Q: What surface of the target does the binder cover?

A: A mostly helical face of a PRD domain-containing protein, where nonpolar side chains lie among polar and charged ones. The binder, a 90-residue miniprotein, meets it with its second and third helices. All structures and binding outcomes here are computed, and none is measured.

Q: The target sequence is: MDLKETLYFRVSILEDNQVISQKVAAYTRQMIDMVLEQKPDVLQDRAEMFFTHLAMAGKRAEEGTEENPMDAAIFEAVKLEPVFEDAVKLRDEMLLYTDIQFPETERDFLSVHLCNLLSR

The starting binder, and our first lead, is: NEGEYIREAAKELLEAVKRFLRKLRRRLRRTTNPEEREFLEFLINTAQTAIEILEEFMRRGSNSVLLLRMVAEFFELILAVFFSFFRSQQ

The predicted pose of the binder on its target:
Amino acid sequence: MDLKETLYFRVSILEDNQVISQKVAAYTRQMIDMVLEQKPDVLQDRAEMFFTHLAMAGKRAEEGTEENPMDAAIFEAVKLEPVFEDAVKLRDEMLLYTDIQFPETERDFLSVHLCNLLSR
Amino acid sequence: NEGEYIREAAKELLEAVKRFLRKLRRRLRRTTNPEEREFLEFLINTAQTAIEILEEFMRRGSNSVLLLRMVAEFFELILAVFFSFFRSQQ
């Protein structure tokens, strides 16, 4: 399958160049499988952006570095997206599969990236 | 000198992503449209991901053509998404 193979290849590039750990790479691949099984109609370019972001968020979480928090007004706008409830549900499911400690800022950005992934 | 060529290409790509990030931030300061603000915050965060990968590339002294090509393709996706969004406003 071209999409899954493409996404796996991108994860392997990051892992082989030691940008992400083996643990983060394995988690990202597992999430590629789970997400594509649940949402087989996602657009390839959005999936490539999402899973690259997920891998780098995992790296930051392992290193204990955080992104700047999202503007509160912007996050309130995200909550009004039609797909927001589905995005949060999927985010929370994804987080159950790992003991990587994603800080709140990363969890918030994951919901934003999932809204982008799930929207048409 | 192959390593120097690859590192120079990585530096040029990093500067291109940083220039685009500055454009995104300027547009974010001007906009009053909540949908546009949300979209710009998403793209800024995504461009920062590209920058982080490139900075790690340079910090480790990588010569990986494949990693550099992946980041260039990732940046091209960011640009394509940007232009698609703003073209749809027309």
């Amino acid at each position: 399958m071209d999409l899954k193979e493409t996404l796996y290849f991108r994860v392997s590039i990051l892992e082989d160049n030691q940008v992400i750990s083996q643990k983060v790479a394995a988690y990202t691949r597992q999430m590629i499988d789970m997400v594509l099984e649940q949402k087989p109609d996602v657009l390839q370019d959005r999936a490539e952006m999402f899973f690259t972001h997920l891998a780098m968020a995992g790296k930051r979480a392992e290193e204990g570095t955080e992104e700047n928090p999202m503007d509160a007004a912007i996050f309130e706008a995200v909550k009004l997206e039609p797909v927001f409830e589905d995005a949060v549900k999927l985010r929370d499911e994804m987080l159950l599969y790992t003991d990587i400690q994603f800080p709140e800022t990363e969890r918030d950005f994951l919901s934003v990236h999932l809204c982008n992934l799930l929207s048409r | 000198n192959e390593g120097e060529y690859i590192r120079e290409a990585a530096k040029e790509l990093l500067e291109a992503v940083k220039r685009f990030l500055r454009k995104l931030r300027r547009r974010l300061r001007r906009t009053t449209n909540p949908e546009e603000r949300e979209f710009l915050e998403f793209l800024i965060n995504t461009a920062q991901t590209a920058i982080e990968i490139l900075e790690e590339f340079m910090r480790r002294g990588s010569n990986s053509v494949l990693l550099l090509r992946m980041v260039a393709e990732f940046f091209e996706l960011i640009l394509a998404v940007f232009f698609s969004f703003f073209r749809s406003q027309q």

Each step mutates the current lead and is compared with it. What is the expected outcome of Phe74Tyr?

A: Much weaker predicted binding. Phe74, on the binder's third helix, rests against the target's Met49 and Thr52. With tyrosine, no reliable complex emerges. The added hydroxyl may be hard to accommodate there.

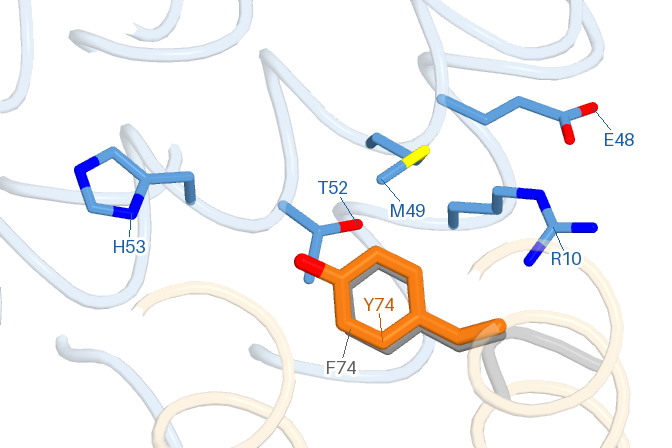
Phe74Tyr near the target's Met49 and Thr52, with the old side chain gray, the new one orange and target residues blue. These views use one predicted model apiece and draw its polar contacts as dashes; the text counts only contacts that most of the models share.

Q: Asn45Trp: good idea or bad?

A: Bad, with a large predicted drop. On the second helix, Asn45 hydrogen-bonds to the target's His53 and His113 and touches Phe109. The tryptophan variant finds no convincing placement, perhaps because its bulky ring cannot fit this polar spot.

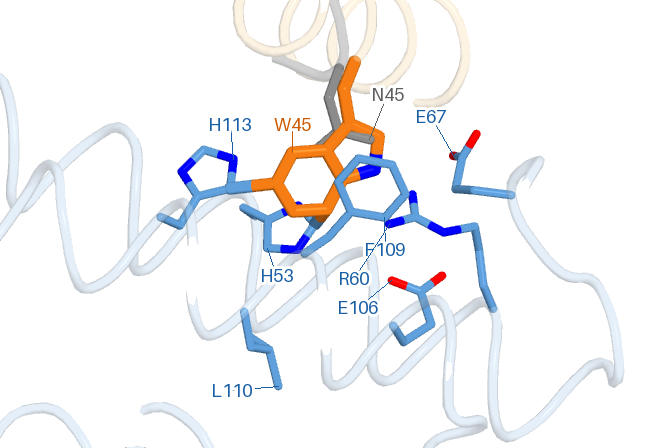
Asn45Trp with the target's His53, Phe109 and His113.

Q: Up, down or flat after Phe42His?

A: Sharply down, in the prediction. Phe42, also on the second helix, nestles among the target's Met49, Val112, His113 and Asn116. Histidine leaves the binding arrangement uncertain, suggesting that this site prefers a nonpolar side chain.

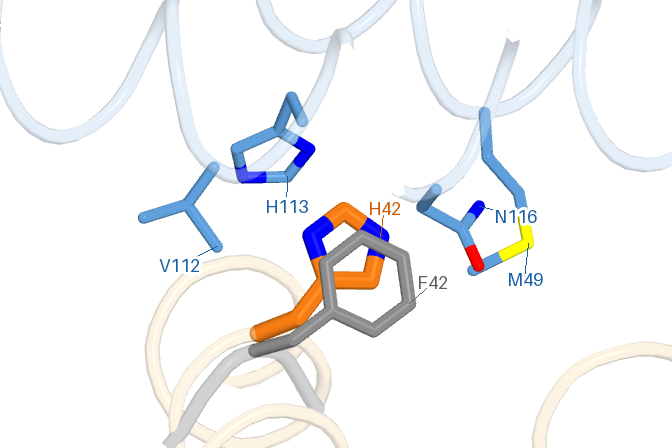
Phe42His, laid onto the earlier design's pose, with the target's Met49, Val112, His113 and Asn116.

Q: What should we expect from Ser62Thr+Leu67Thr?

A: Binding is expected to be much weaker, with no dependable complex. Ser62, in a loop, only grazes the target's Asn17, while Leu67 on the third helix covers Ile13, Asn17 and Val19. Shrinking that leucine could be costly, but the two effects cannot be separated.

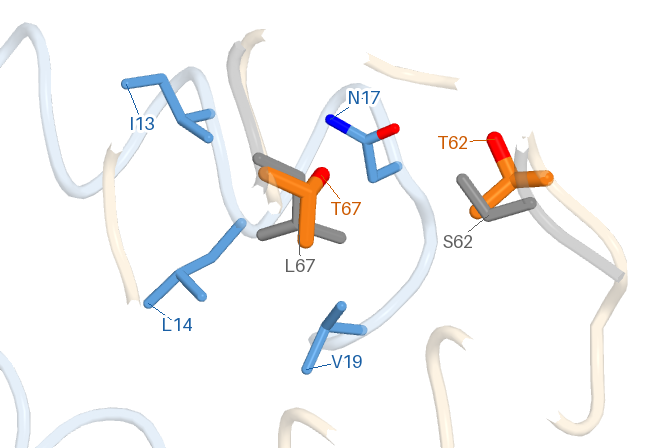
Ser62Thr+Leu67Thr, laid onto the earlier design's pose, with the target's Ile13, Asn17 and Val19.

Q: Is Glu38Ile a good idea?

A: Yes, predicted affinity rises greatly. Glu38, on the second helix, lies against the target's Val78 and close to the like-charged Glu81. Isoleucine contacts Ala77 and Val78 instead, plausibly replacing repulsion with hydrophobic packing. This becomes the current lead.

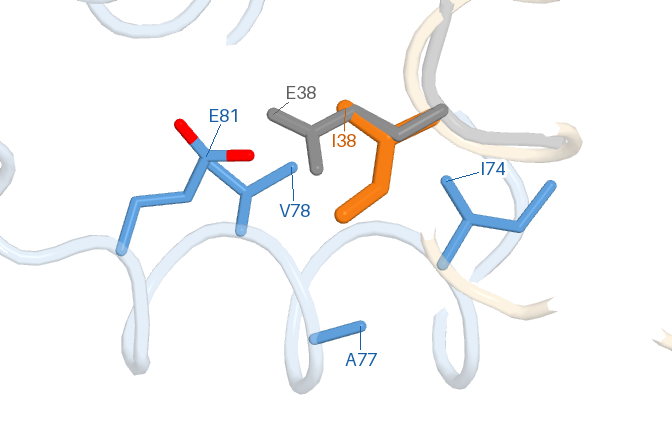
Glu38Ile with the target's Ala77, Val78 and Glu81.

Q: Which way does binding go with Met70Leu?

A: Far down, as modelled. The binder's Met70, on the third helix, lies across the target's Arg10, Ile13 and Leu14. Leu70 turns up beside His113 and Asn116, and the binder's Ile53 and Glu56 lose their partners, Leu14 and Lys59. The binder has shifted position, though the contacts don't reveal why.

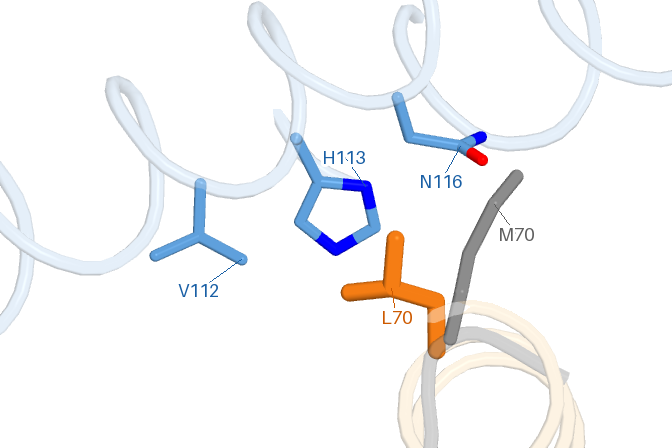
Met70Leu, with the old binder laid onto the new pose, beside the target's Val112, His113 and Asn116.

Q: What is the likely effect of Leu77Gln?

A: Binding is predicted to improve. Leu77, on the third helix, touches the target's Asp45 and Met49. Glutamine keeps the Met49 contact and hydrogen-bonds to Arg10, Asp45 and Glu48. An amide both donates and accepts hydrogen bonds, which seems to suit these mixed charges. Although the binder's Asn45 loses its bond to His53, this becomes the current lead.

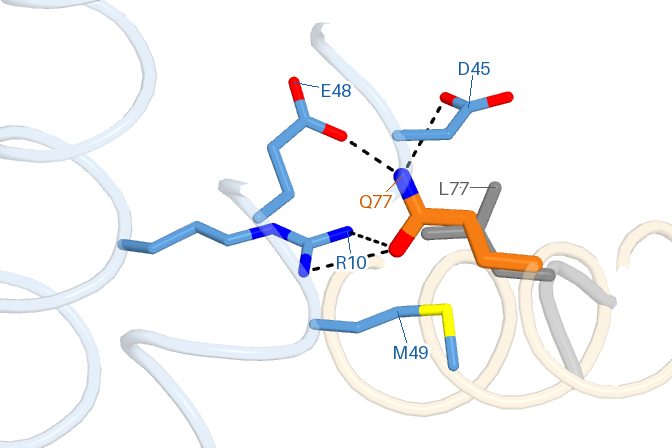
Leu77Gln with the target's Arg10, Asp45, Glu48 and Met49.

Q: Good idea or bad to try Phe74Tyr on this lead?

A: Bad: computed binding again falls steeply. This time tyrosine keeps phenylalanine's contacts with the target's Met49 and Thr52, but the binder's nearby Gln77 loses its bonds to Arg10 and Asp45. Two large drops suggest the hydroxyl is poorly tolerated.

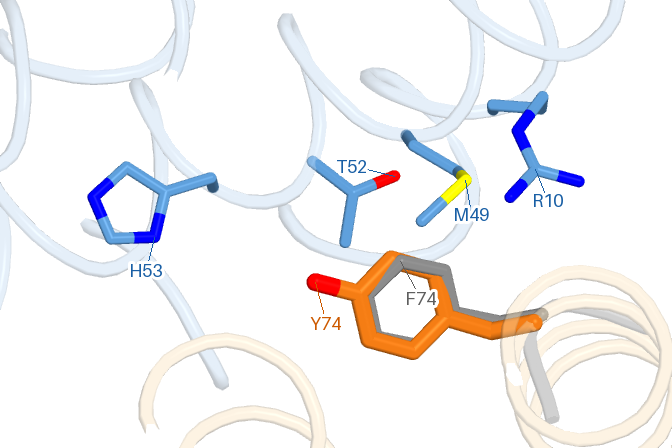
Phe74Tyr with the target's Arg10, Met49, Thr52 and His53.

Q: Up, down or flat for Leu66Asp+Leu67Gln?

A: Down, by prediction. On the third helix, Leu66 touches the target's Phe9 and Ile13, and Leu67 touches Ile13 and Asn17. Asp66 gives up Phe9, while Gln67 keeps both partners. Polar groups probably cover this greasy patch less well, though neither mutation can be singled out.

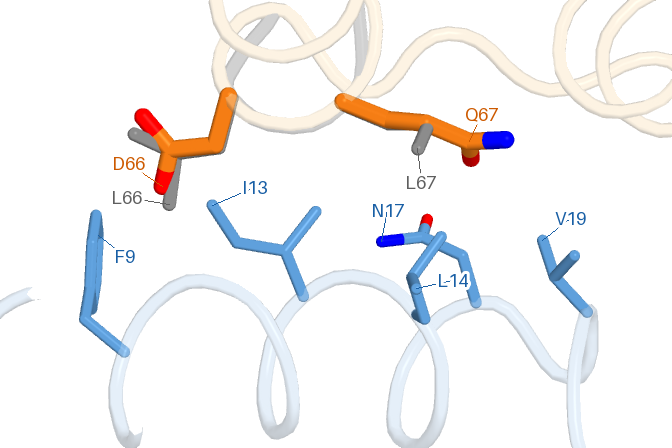
Leu66Asp+Leu67Gln with the target's Phe9, Ile13 and Asn17.

Q: What is expected of Ile53Val?

A: Modelled binding diminishes. Both side chains reach from the second helix to the target's Leu14 and Met56. Elsewhere, the binder's Gln77 loses its bond to Arg10 and Asn45 regains one to His53. The contacts offer no clear cause, but valine, one carbon smaller, may fill the space less snugly.

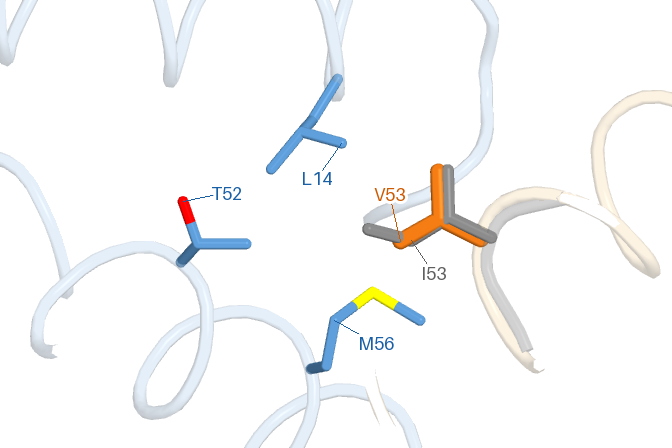
Ile53Val with the target's Leu14, Thr52 and Met56.

Q: Is Glu52Ser a good idea or a bad one?

A: Neither; predicted binding holds steady. Glu52, on the second helix, forms salt bridges with the target's Lys59 and Arg60, but also sits near Glu63 and Glu67. Serine merely brushes Met56 and Arg60. Lost attraction and relieved repulsion may cancel. The lead keeps glutamate.

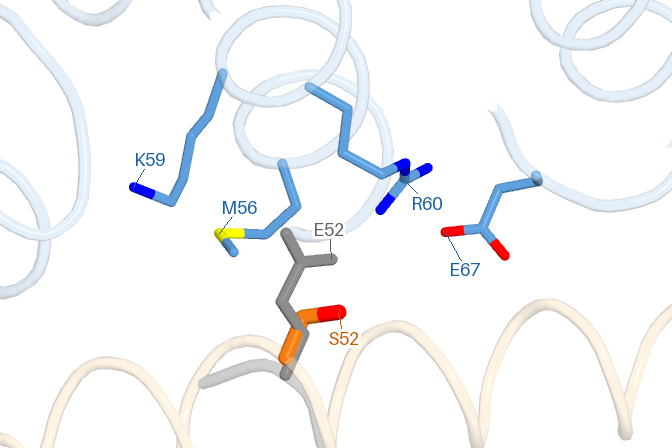
Glu52Ser with the target's Met56, Lys59, Arg60 and Glu67.

Q: Does Phe42Leu move binding up or down?

A: The prediction is flat. Leucine loses the target's Met49 but retains Val112, His113 and Asn116. Set beside the histidine result, this suggests that nonpolar character matters more than an aromatic ring. Phe42 stays in the lead.

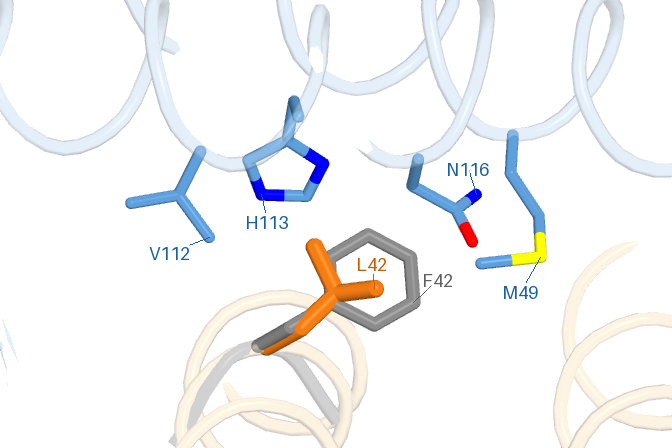
Phe42Leu with the target's Met49, Val112, His113 and Asn116.

Q: What outcome is expected for Arg60Lys?

A: Binding is expected to stay about the same. The binder's Arg60, late in the second helix, hydrogen-bonds to the target's Gln18. Lysine still leans on Gln18 without that bond, which apparently contributes little. The lead keeps arginine.

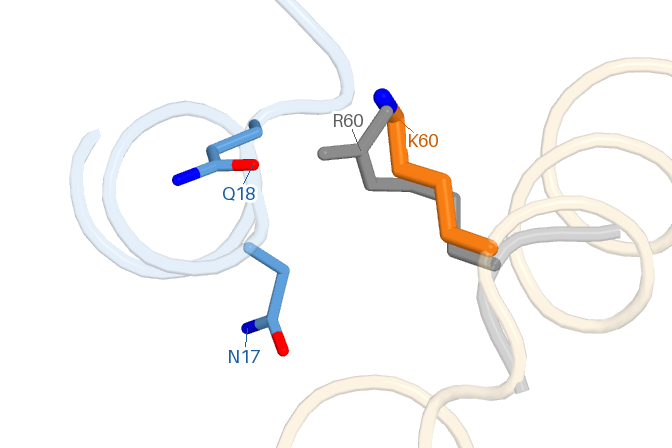
Arg60Lys with the target's Asn17 and Gln18.

Q: Thr49Asp+Leu66Ala: good idea or bad?

A: Good, as predicted affinity rises. Thr49, on the second helix, contacts only the target's Met56. Aspartate keeps that and adds a hydrogen bond to His53 and a salt bridge with Arg60. Ala66 retains Ile13 but loses Phe9. Elsewhere, the binder's Leu67 regains Val19 and Glu73 loses its salt bridge with Arg10. The new polar pairings are a plausible cause, but neither mutation is tested alone. Both enter the current lead.

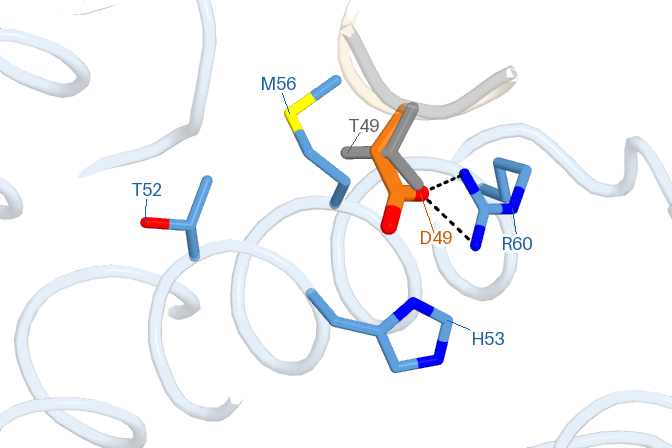
Thr49Asp with the target's His53, Met56 and Arg60.

Q: Up, down or flat with Asn45Ser?

A: Flat, as computed. Serine preserves asparagine's contact with the target's Phe109 and hydrogen bond to His113, and adds a bond to Glu67. A small polar residue seems sufficient where tryptophan fares badly. The lead keeps Asn45.

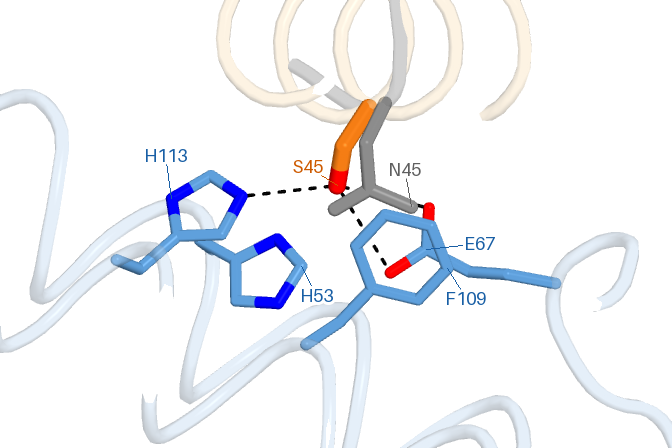
Asn45Ser with the target's Glu67, Phe109 and His113.

Q: What is the forecast for Glu8Arg+Arg37Gln?

A: No real change is predicted. Position 8, on the first helix, makes no lasting target contact with either residue. On the second helix, Gln37 rests on the target's Ile74 as arginine does, so that contact seems not to need a charge. Neither mutation is kept.

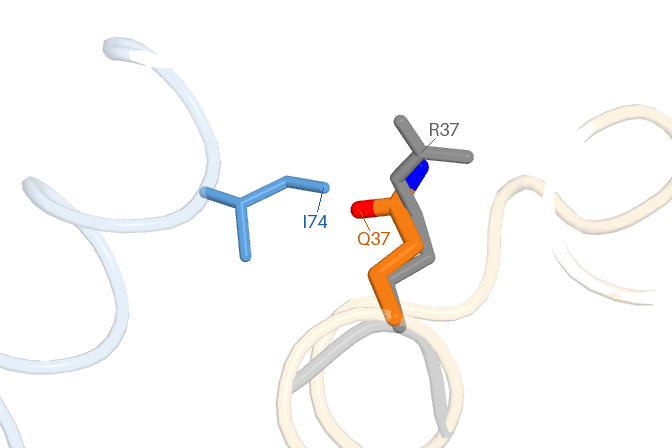
Arg37Gln with the target's Ile74.

Q: Would Thr46Ser help or hurt?

A: Neither, according to the prediction. Both residues only skim the target's Met49 and His113 from the second helix, so the missing methyl probably matters little. The binder's Glu56 loses its salt bridge with Lys59 at no evident cost. The lead keeps Thr46.

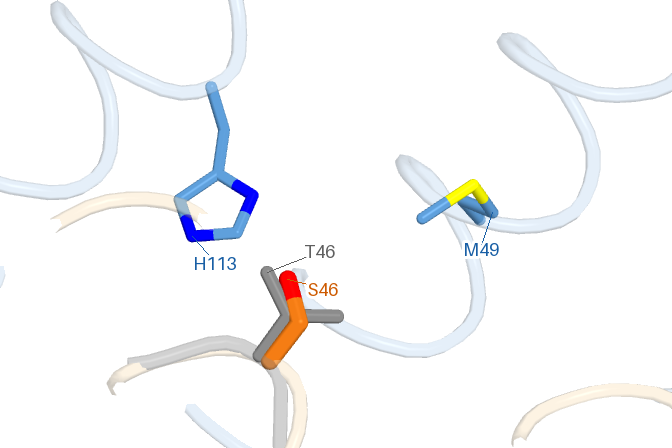
Thr46Ser with the target's Met49 and His113.

Q: Up, down or flat for Met70Leu on the current lead?

A: Flat in this prediction, so methionine stays. Leucine now occupies methionine's place against the target's Arg10, Ile13 and Leu14. The binder's Glu73 regains its salt bridge with Arg10, while Gln77 loses its bonds to Arg10 and Asp45. The mutations adopted since the earlier attempt may help hold the binder in place.

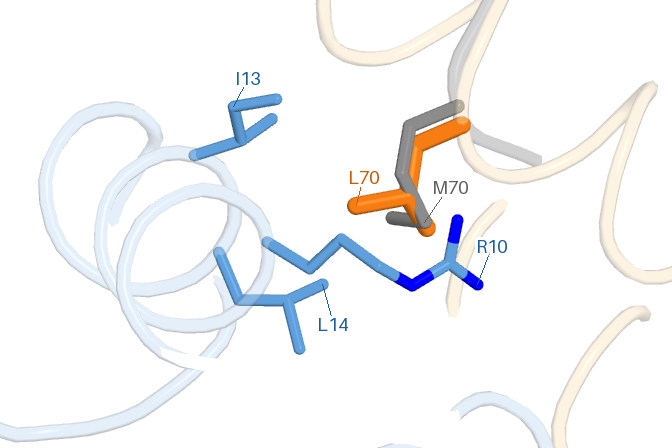
Met70Leu with the target's Arg10, Ile13 and Leu14.

Q: What is the expected outcome of Val81Trp?

A: Computed binding is essentially unchanged. Val81, on the third helix, touches the target's Met49. Tryptophan also reaches Arg46 and hydrogen-bonds to Asp45, but the binder's Gln77 loses its bonds to Arg10 and Glu48. Gains and losses may balance, and the lead keeps valine.

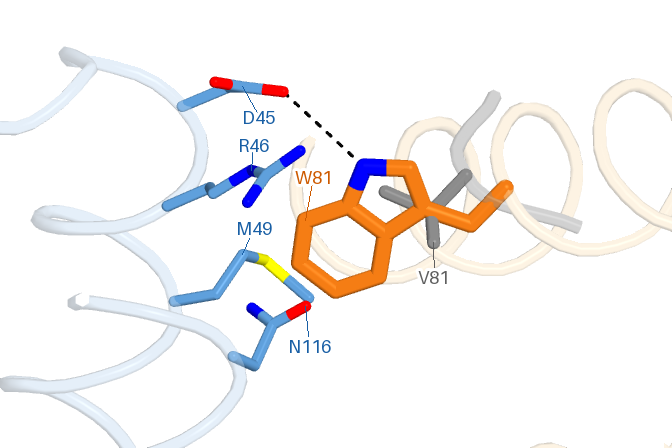
Val81Trp with the target's Asp45, Arg46 and Met49.

Q: Which design is best overall?

A: The one carrying Glu38Ile+Thr49Asp+Leu66Ala+Leu77Gln. It is predicted to bind far better than the start, with a confidently modelled interface.

Its sequence is: NEGEYIREAAKELLEAVKRFLRKLRRRLRRTTNPEERIFLEFLINTAQDAIEILEEFMRRGSNSVALLRMVAEFFEQILAVFFSFFRSQQ

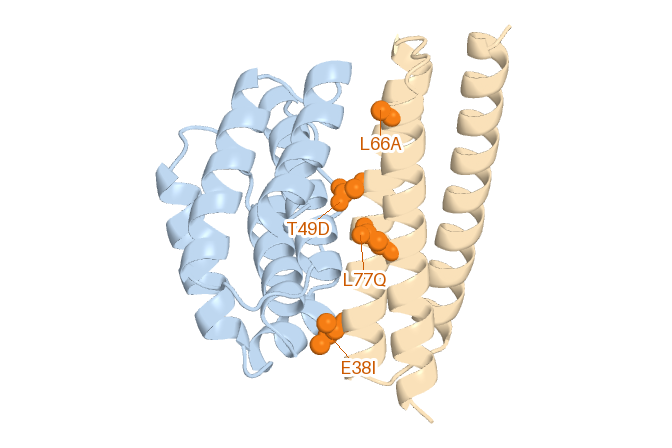
The final complex, with the target pale blue, the binder pale orange and side chains that differ from the start as orange spheres.

Q: What does this target want from a binder?

A: The predictions favor nonpolar side chains at several binder positions: isoleucine at 38 against the target's Ala77 and Val78, phenylalanine or leucine at 42 by Val112, isoleucine at 53 against Leu14 and Met56, and phenylalanine at 74 against Met49 and Thr52. Leu67 and Met70 cover the patch around the target's Ile13, though the evidence for Leu67 comes only from paired mutations.

Polar residues are favored where they find partners: glutamine at binder position 77 among the target's Arg10, Asp45 and Glu48, and asparagine or serine at 45 beside His113. Aspartate at 49, facing the target's His53 and Arg60, is favored in combination with Ala66. Binder positions 37, 46, 52, 60 and 81 tolerate the substitutions tried, and extra contacts alone do not guarantee a gain.

On the binder, the predictions argue against glutamate at 38, histidine at 42, tryptophan at 45, valine at 53, tyrosine at 74, and polar pairs that replace Leu67. Leucine at 70 calls for caution, since its effect depends on the surrounding design.